# Mutations in a nanobody designed against an AsnC family transcriptional regulator

The starting design was a 125-residue nanobody that sat across a helix and a neighbouring strand of its target, an AsnC family transcriptional regulator from the TACK group.

Target sequence: MVDVAIKAYVLFKVSSGAERELCRKISNLDEVLEASVIYGEYDLIAKVKVGDLPELETFLTEKMRTLPSVILTSTMIVAREYKGKSERNRMNTVNTKEKT

Starting design: EVQLVESGGGVVQPGGSLRLSCAASGFTFSNYLMYWYRQAAGIERELIASIANPRITSYVDSVKGRFTISRDNSENTMYLQMNSLRAEDTGLYYCAKSALGLTFRPGDEEGYKYWGQGTLVTVSS

In silico complex, binder last:
């Protein structure tokens, strides 16, 4: 079996009022592909990409454990990924340069 | 408290096979990544295999194709199937659980790496 990169979603419950600042901090981590403030059972979600399982543990322990105001994290490792129709169409065309 | 107990080690000829088991208790087994390490005499402990679930595993190059890591969450047990054993595979084999679980609460007592006592594998020629 050939090893492939691992993607995961990390869901966060955080202290009230910490959502925006913590989300911004998380979005600046090298392993994070995107991060969002959300409504529901959890307050934040981050999509991350690492090279393998040891790197996932390192990321979680070194980056997640040290974040302030985190009450709980839940990590869901991607088993299979499908791109949505809108995203496939956008990626299949010559894109204009995306703004920030 | 957290306990990891390895078994299945023994003496085997080169080219032979062994299956190691790691019985886990004292924590929510399915919540953690699990690992096999080995330690040969005079060498630091080496991570050789990692598992999240049956489809998400990692191996060090020296064991790829020969060793298979697996787990059964209903039995709280991890396994290492070792085939085509070589003299350099001789060593003490440890299971370990990851420090941070898939669900993590800061300050959780389970949030540390724990090791078993090890099981000895001897590949004698």
């Amino acid at each position: 079996m050939v090893d492939v990169a691992i993607k995961a979603y990390v869901l966060f419950k955080v202290s009230s009022g910490a959502e925006r600042e913590l989300c911004r901090k998380i979005s600046n981590l090298d392993e994070v592909l995107e991060a969002s403030v959300i409504y529901g059972e959890y307050d934040l979600i981050a999509k991350v990409k690492v090279g393998d399982l040891p790197e996932l543990e390192t990321f979680l322990t070194e980056k997640m454990r040290t974040l302030p105001s985190v009450i709980l994290t839940s990590t869901m490792i991607v088993a299979r990924e499908y791109k949505g129709k809108s995203e496939r169409n956008r990626m299949n065309t010559v894109n204009t340069k995306e703004k920030t | 408290e957290v306990q990891l107990v390895e078994s299945g080690g023994g003496v085997v000829q080169p080219g032979g096979s062994l299956r190691l088991s790691c019985a886990a208790s004292g924590f929510t087994f399915s919540n953690y990544l699990m690992y096999w390490y080995r330690q040969a005499a005079g060498i630091e402990r080496e991570l050789i295999a990692s598992i999240a679930n049956p489809r998400i595993t990692s191996y060090v190059d020296s064991v790829k194709g020969r060793f298979t890591i697996s787990r059964d969450n209903s039995e709280n047990t991890m396994y290492l199937q070792m085939n085509s054993l070589r003299a350099e595979d001789t060593g003490l084999y440890y299971c370990a659980k990851s420090a941070l679980g898939l669900t993590f609460r800061p300050g959780d007592e389970e949030g540390y790496k724990y090791w078993g006592q090890g099981t000895l594998v001897t590949v004698s020629s």

Numbering is sequential along each chain, and residues belong to the nanobody unless labelled as the target's. CDR1 and CDR2 gathered around target Leu53 and Glu57 on the helix. CDR3 followed that helix toward target Arg65 and paired its backbone with target Thr73 and Thr75 on the strand. All structures and binding outcomes here came from computation, not experiment.

1. G111P replaced CDR3 Gly111, whose backbone hydrogen-bonded to target Arg65. The mutant was more likely to bind than the starting design, by the model, and became the current lead. Pro111 and Leu100 both packed against target Arg65, although the hydrogen bond was lost. Proline may also have helped by stiffening the loop.

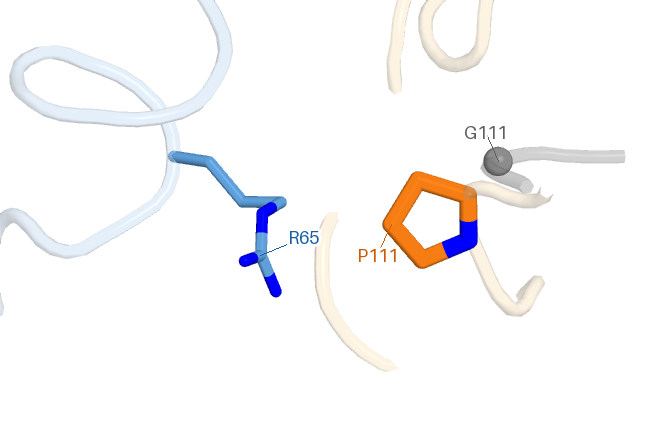
G111P beside target Arg65, with the old side chain gray, the new one orange and target residues blue. Only one of the repeated predictions is pictured each time, with dashes for its possible hydrogen bonds; some don't hold up in repeat predictions, and the text doesn't count them.

2. R105F changed CDR3 Arg105, which lay against target Leu72. The score was essentially unchanged, and the current lead stayed. Phe105 made the same contact, suggesting that an aromatic ring and arginine's aliphatic stem served about equally well.

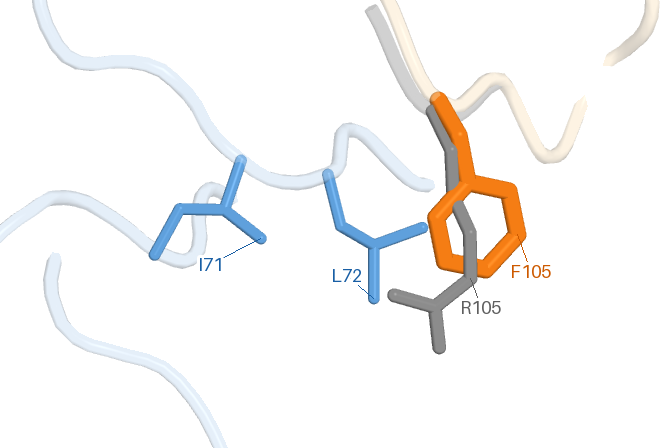
R105F with target Ile71 and Leu72.

3. S98K altered CDR3 Ser98, which touched target Glu57. By the score, the mutant was inferior. Lys98 still touched the glutamate but formed no salt bridge, and the Ala99 backbone lost its hydrogen bond to that residue. The long side chain perhaps fitted poorly despite its complementary charge.

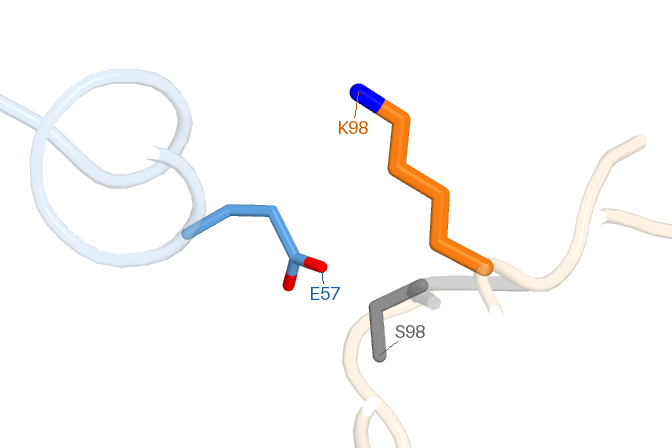
S98K with target Glu57.

4. F104I replaced CDR3 Phe104, which rested on target Arg65 and shared a backbone hydrogen bond with target Thr73. The model rated this mutant less likely to bind. Ile104 kept the backbone bond but lost the arginine contact, probably because a flat ring covers that long side chain better.

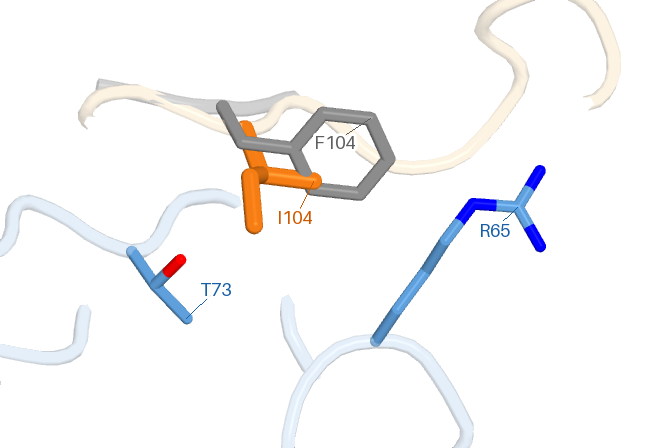
F104I with target Arg65 and Thr73.

5. L102Q changed CDR3 Leu102, which met target Thr75 through both backbone pairing and packing. The result was inferior by the score. Gln102 retained only the pairing, suggesting that this part of the strand preferred a nonpolar partner.

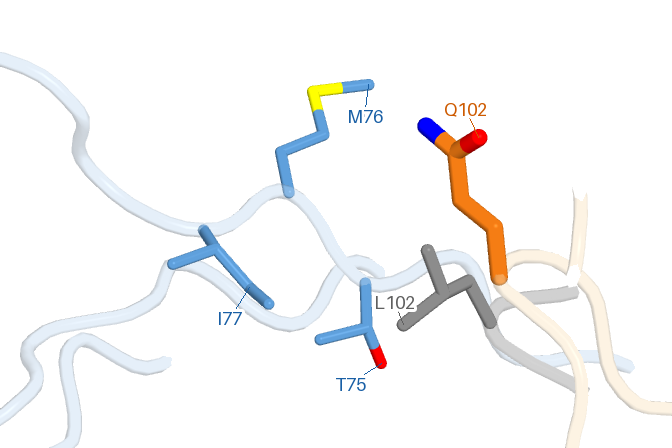
L102Q with target Thr75, Met76 and Ile77.

6. S50D+L102V altered CDR2 Ser50, which touched target Leu53, and Leu102, which lay on target Thr75. Binding was less likely, by the model. Both new residues kept those contacts, but Leu100, Phe104 and Pro111 no longer packed against target Arg65. A charge beside a nonpolar residue or the shorter valine could have been responsible.

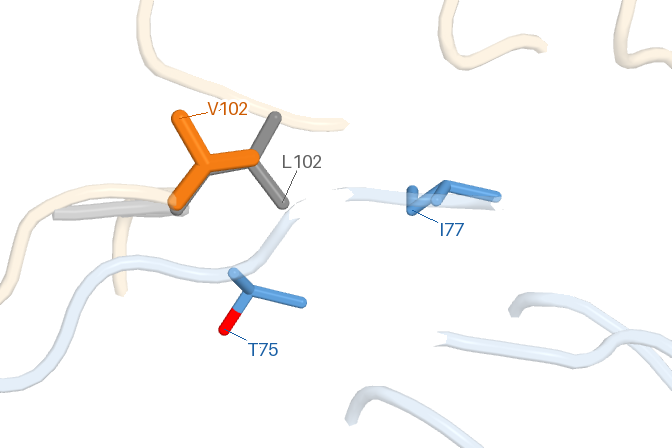
L102V with target Thr75 and Ile77.

7. L33A shortened CDR1 Leu33, which only grazed target Leu53, Glu57 and Ile77. The mutant was far inferior by the score. Ala33 made no lasting target contact, so the leucine may have filled space or supported neighbouring loops more than its light contacts implied.

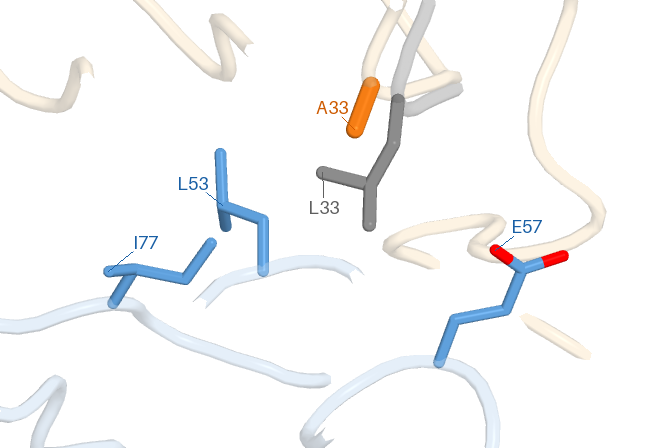
L33A with target Leu53, Glu57 and Ile77.

8. S58W+S98P replaced CDR2 Ser58, hydrogen-bonded to the backbone of target Leu53, and Ser98, next to target Glu57. The model found binding about as likely, and neither mutation was kept. Trp58 hydrogen-bonded to target Asp52 and packed against target Asp52 and Pro54, while target Glu57 lost its bonds to nanobody Ala99 and Lys113. Gains and losses may have cancelled.

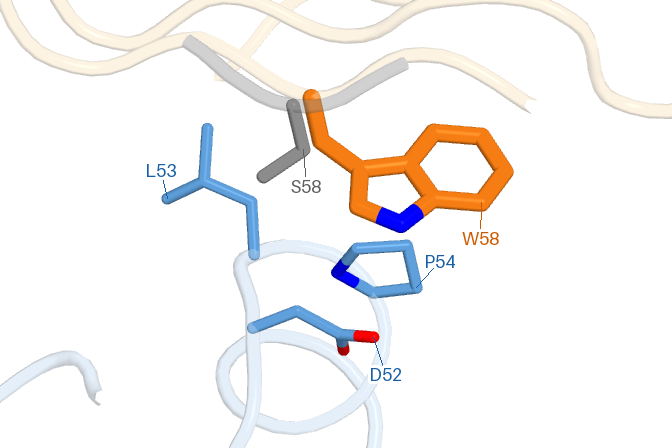
S58W with target Asp52, Leu53 and Pro54.

9. S50L enlarged Ser50, which sat against target Leu53. This mutant was much less likely to bind, by the model. Leu50 reached both target Leu53 and Pro54, so lost contacts did not explain the result. The site may have been too tight for leucine.

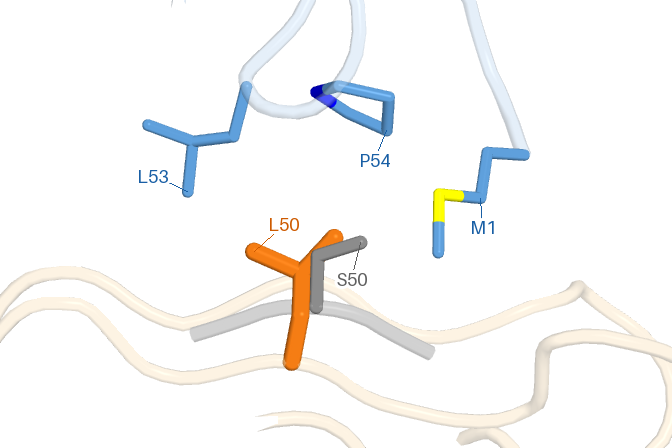
S50L with target Met1, Leu53 and Pro54.

10. Y59F removed the hydroxyl of CDR2 Tyr59, which had no persistent target contact. The mutant scored about level with the current lead and was not adopted. Phe59 likewise stayed clear of the target, so the hydroxyl appeared dispensable.

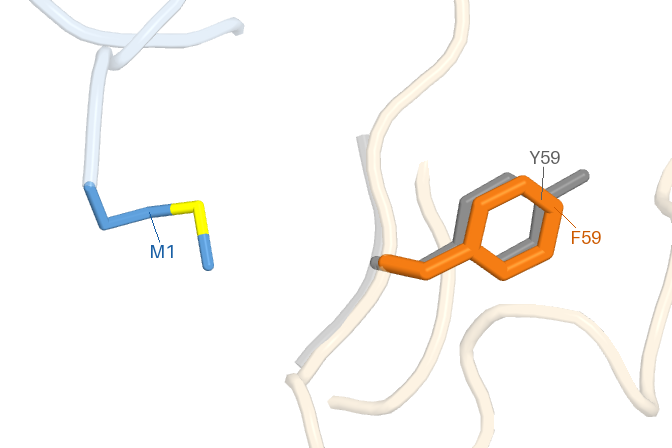
Y59F with target Met1.

11. R55K+A99R changed CDR2 Arg55, near the like charge of target Arg80, and CDR3 Ala99, whose backbone hydrogen-bonded to target Glu57. Superior by the score, this mutant became the current lead, with G111P retained. Lys55 had no steady contact, and Arg99 preserved the backbone bond. Leu33 now packed against target Leu53 and Glu57, and Leu102 gained a hydrogen bond to target Thr75, while Pro111 left target Arg65. Reduced repulsion or closer seating may have helped, but neither mutation was tested alone.

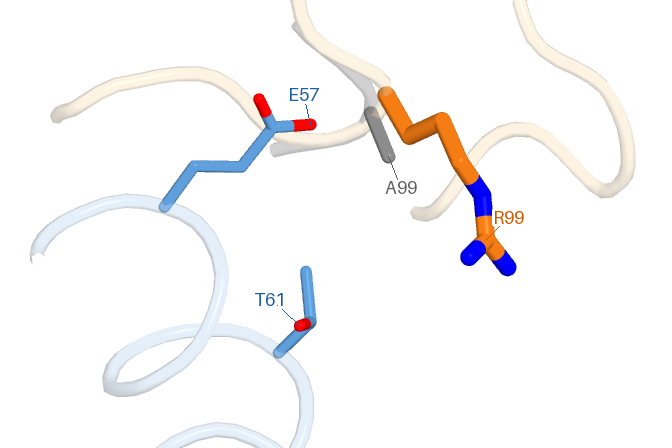
A99R with target Glu57 and Thr61.

12. A52L+E110S replaced CDR2 Ala52, which touched target Leu53, and CDR3 Glu110, which had no stable target contact. By the model, binding became far less likely. Leu52 reached target Leu53 and Ile77, Leu102 lost its contact with the latter, and Ser110 remained unengaged. Crowding by Leu52 was plausible, though an effect of E110S could not be excluded.

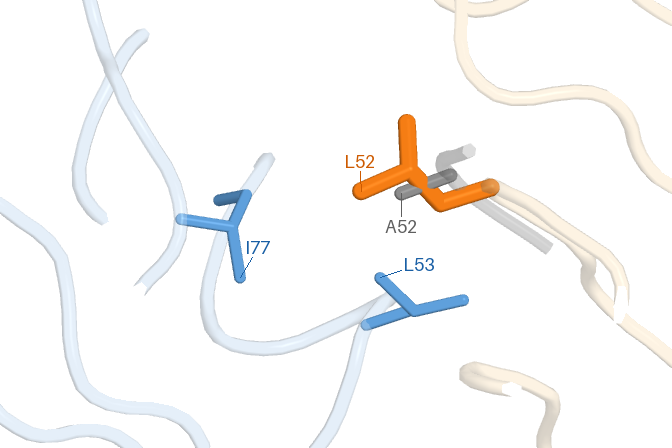
A52L with target Leu53 and Ile77.

13. S50R put a long, charged side chain in place of Ser50, beside target Leu53. The score placed it far below the current lead. Arg50 formed a salt bridge with target Glu57 and packed against target Pro54, which lost its contacts with nanobody Tyr35 and Leu47. As with leucine, the position seemed to lack room.

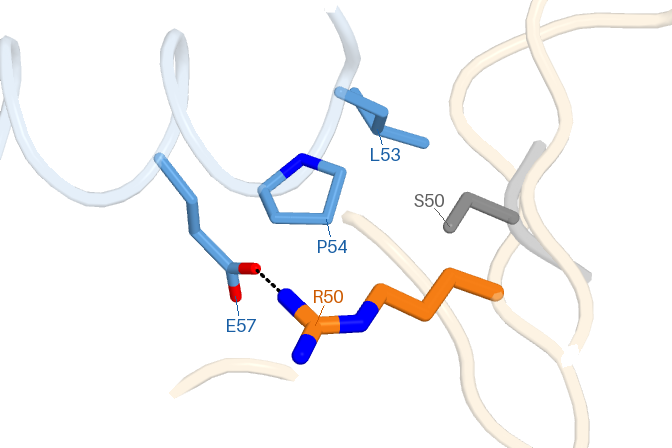
S50R with target Leu53, Pro54 and Glu57.

14. L100Q changed CDR3 Leu100, which nestled against target Leu60, Thr61 and Arg65. The mutant was less likely to bind, by the model. Gln100 kept only the first two contacts, and Arg99 now lay near the like charge of target Arg65. A polar amide probably suited this helical patch less well than leucine.

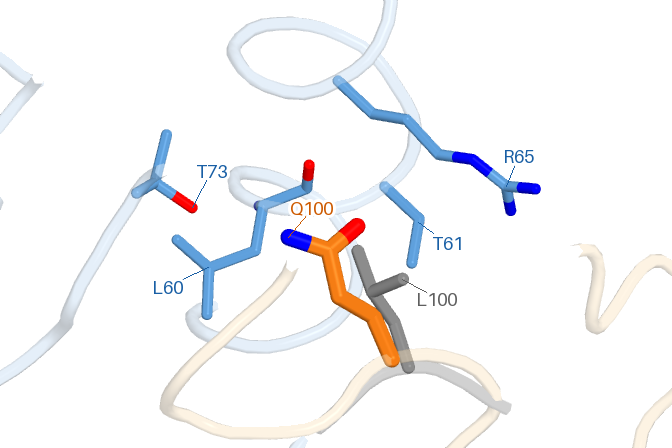
L100Q with target Leu60, Thr61, Arg65 and Thr73.

15. L33V trimmed Leu33, which in the current lead packed against target Leu53 and Glu57. It proved markedly inferior by the score. Val33 reached only target Leu53, which, together with L33A, suggested that leucine's length mattered.

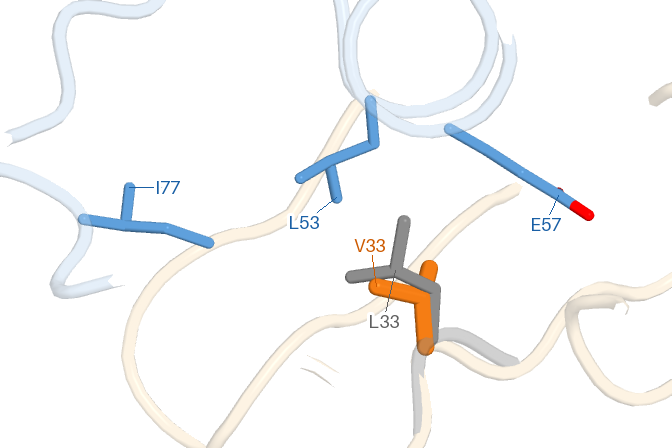
L33V with target Leu53, Glu57 and Ile77.

16. T57I+L102S altered CDR2 Thr57, which brushed target Leu53, and Leu102, which hydrogen-bonded to target Thr75 and covered target Thr75 and Ile77. The model judged binding much less likely. Ile57 had no steady contact, and Ser102 kept only its backbone pairing. Lost nonpolar packing would agree with L102Q alone, although T57I may have contributed.

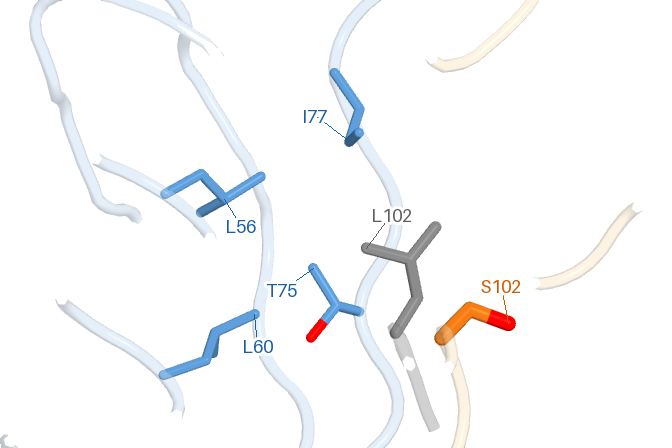
L102S with target Leu56, Leu60, Thr75 and Ile77.

17. Y35L+F104I replaced two aromatic residues. CDR1 Tyr35 packed against target Pro54 and Glu57 and hydrogen-bonded to the latter, while Phe104 contacted target Leu60, Met64, Arg65 and Thr73. The mutant was far inferior by the score. It could not be placed reliably on the target, leaving its contacts unknown. F104I had already been unfavourable alone, and Y35L may have removed a second anchor.

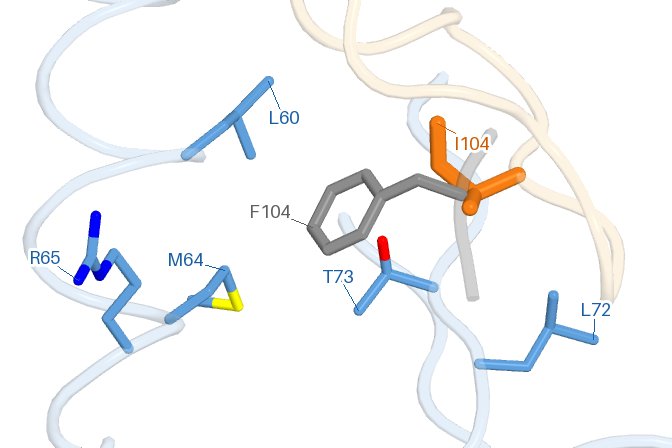
F104I with target Leu60, Met64, Arg65, Leu72 and Thr73.

18. I56V+L102Q changed CDR2 Ile56, which bridged target Leu53 and Ile77, and Leu102, on target Thr75 and Ile77. Binding was far less likely, by the model. Val56 touched only target Ile77, and Gln102 hydrogen-bonded to the backbone of target Thr75 but lost the leucine's packing. Both mutations probably thinned the same hydrophobic cluster.

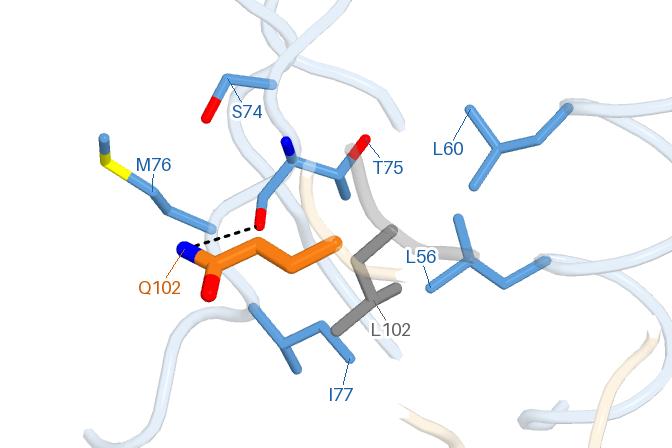
L102Q with target Leu56, Leu60, Ser74, Thr75, Met76 and Ile77.

The best design overall was R55K+A99R+G111P. It was far superior to the starting design by the score, and its interface was predicted with confidence.

Final design: EVQLVESGGGVVQPGGSLRLSCAASGFTFSNYLMYWYRQAAGIERELIASIANPKITSYVDSVKGRFTISRDNSENTMYLQMNSLRAEDTGLYYCAKSRLGLTFRPGDEEPYKYWGQGTLVTVSS

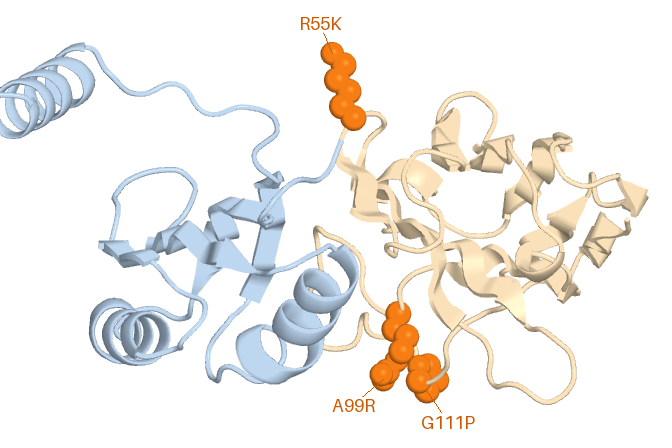
The whole final complex, with the target pale blue, the nanobody pale orange and side chains that differ from the start as orange spheres.

The predictions favoured a binder that covered the target's helix and strand with well-fitted nonpolar side chains: Leu33 and probably Ile56 on target Leu53, Leu100 on target Leu60 and Thr61, Leu102 on target Thr75 and Ile77, and aromatic Phe104 against target Met64 and Arg65. Around this core, CDR3 paired its backbone with target Thr73 and Thr75, while Tyr35, Lys113 and the Arg99 backbone held target Glu57, and Glu109 formed a salt bridge with target Arg65. Proline at nanobody position 111 was favoured, as was Lys55 together with Arg99. The predictions argued against enlarging Ser50 and possibly Ala52, shortening Leu33, placing lysine at position 98, replacing the Phe104 ring with isoleucine, or making Leu100 or Leu102 polar.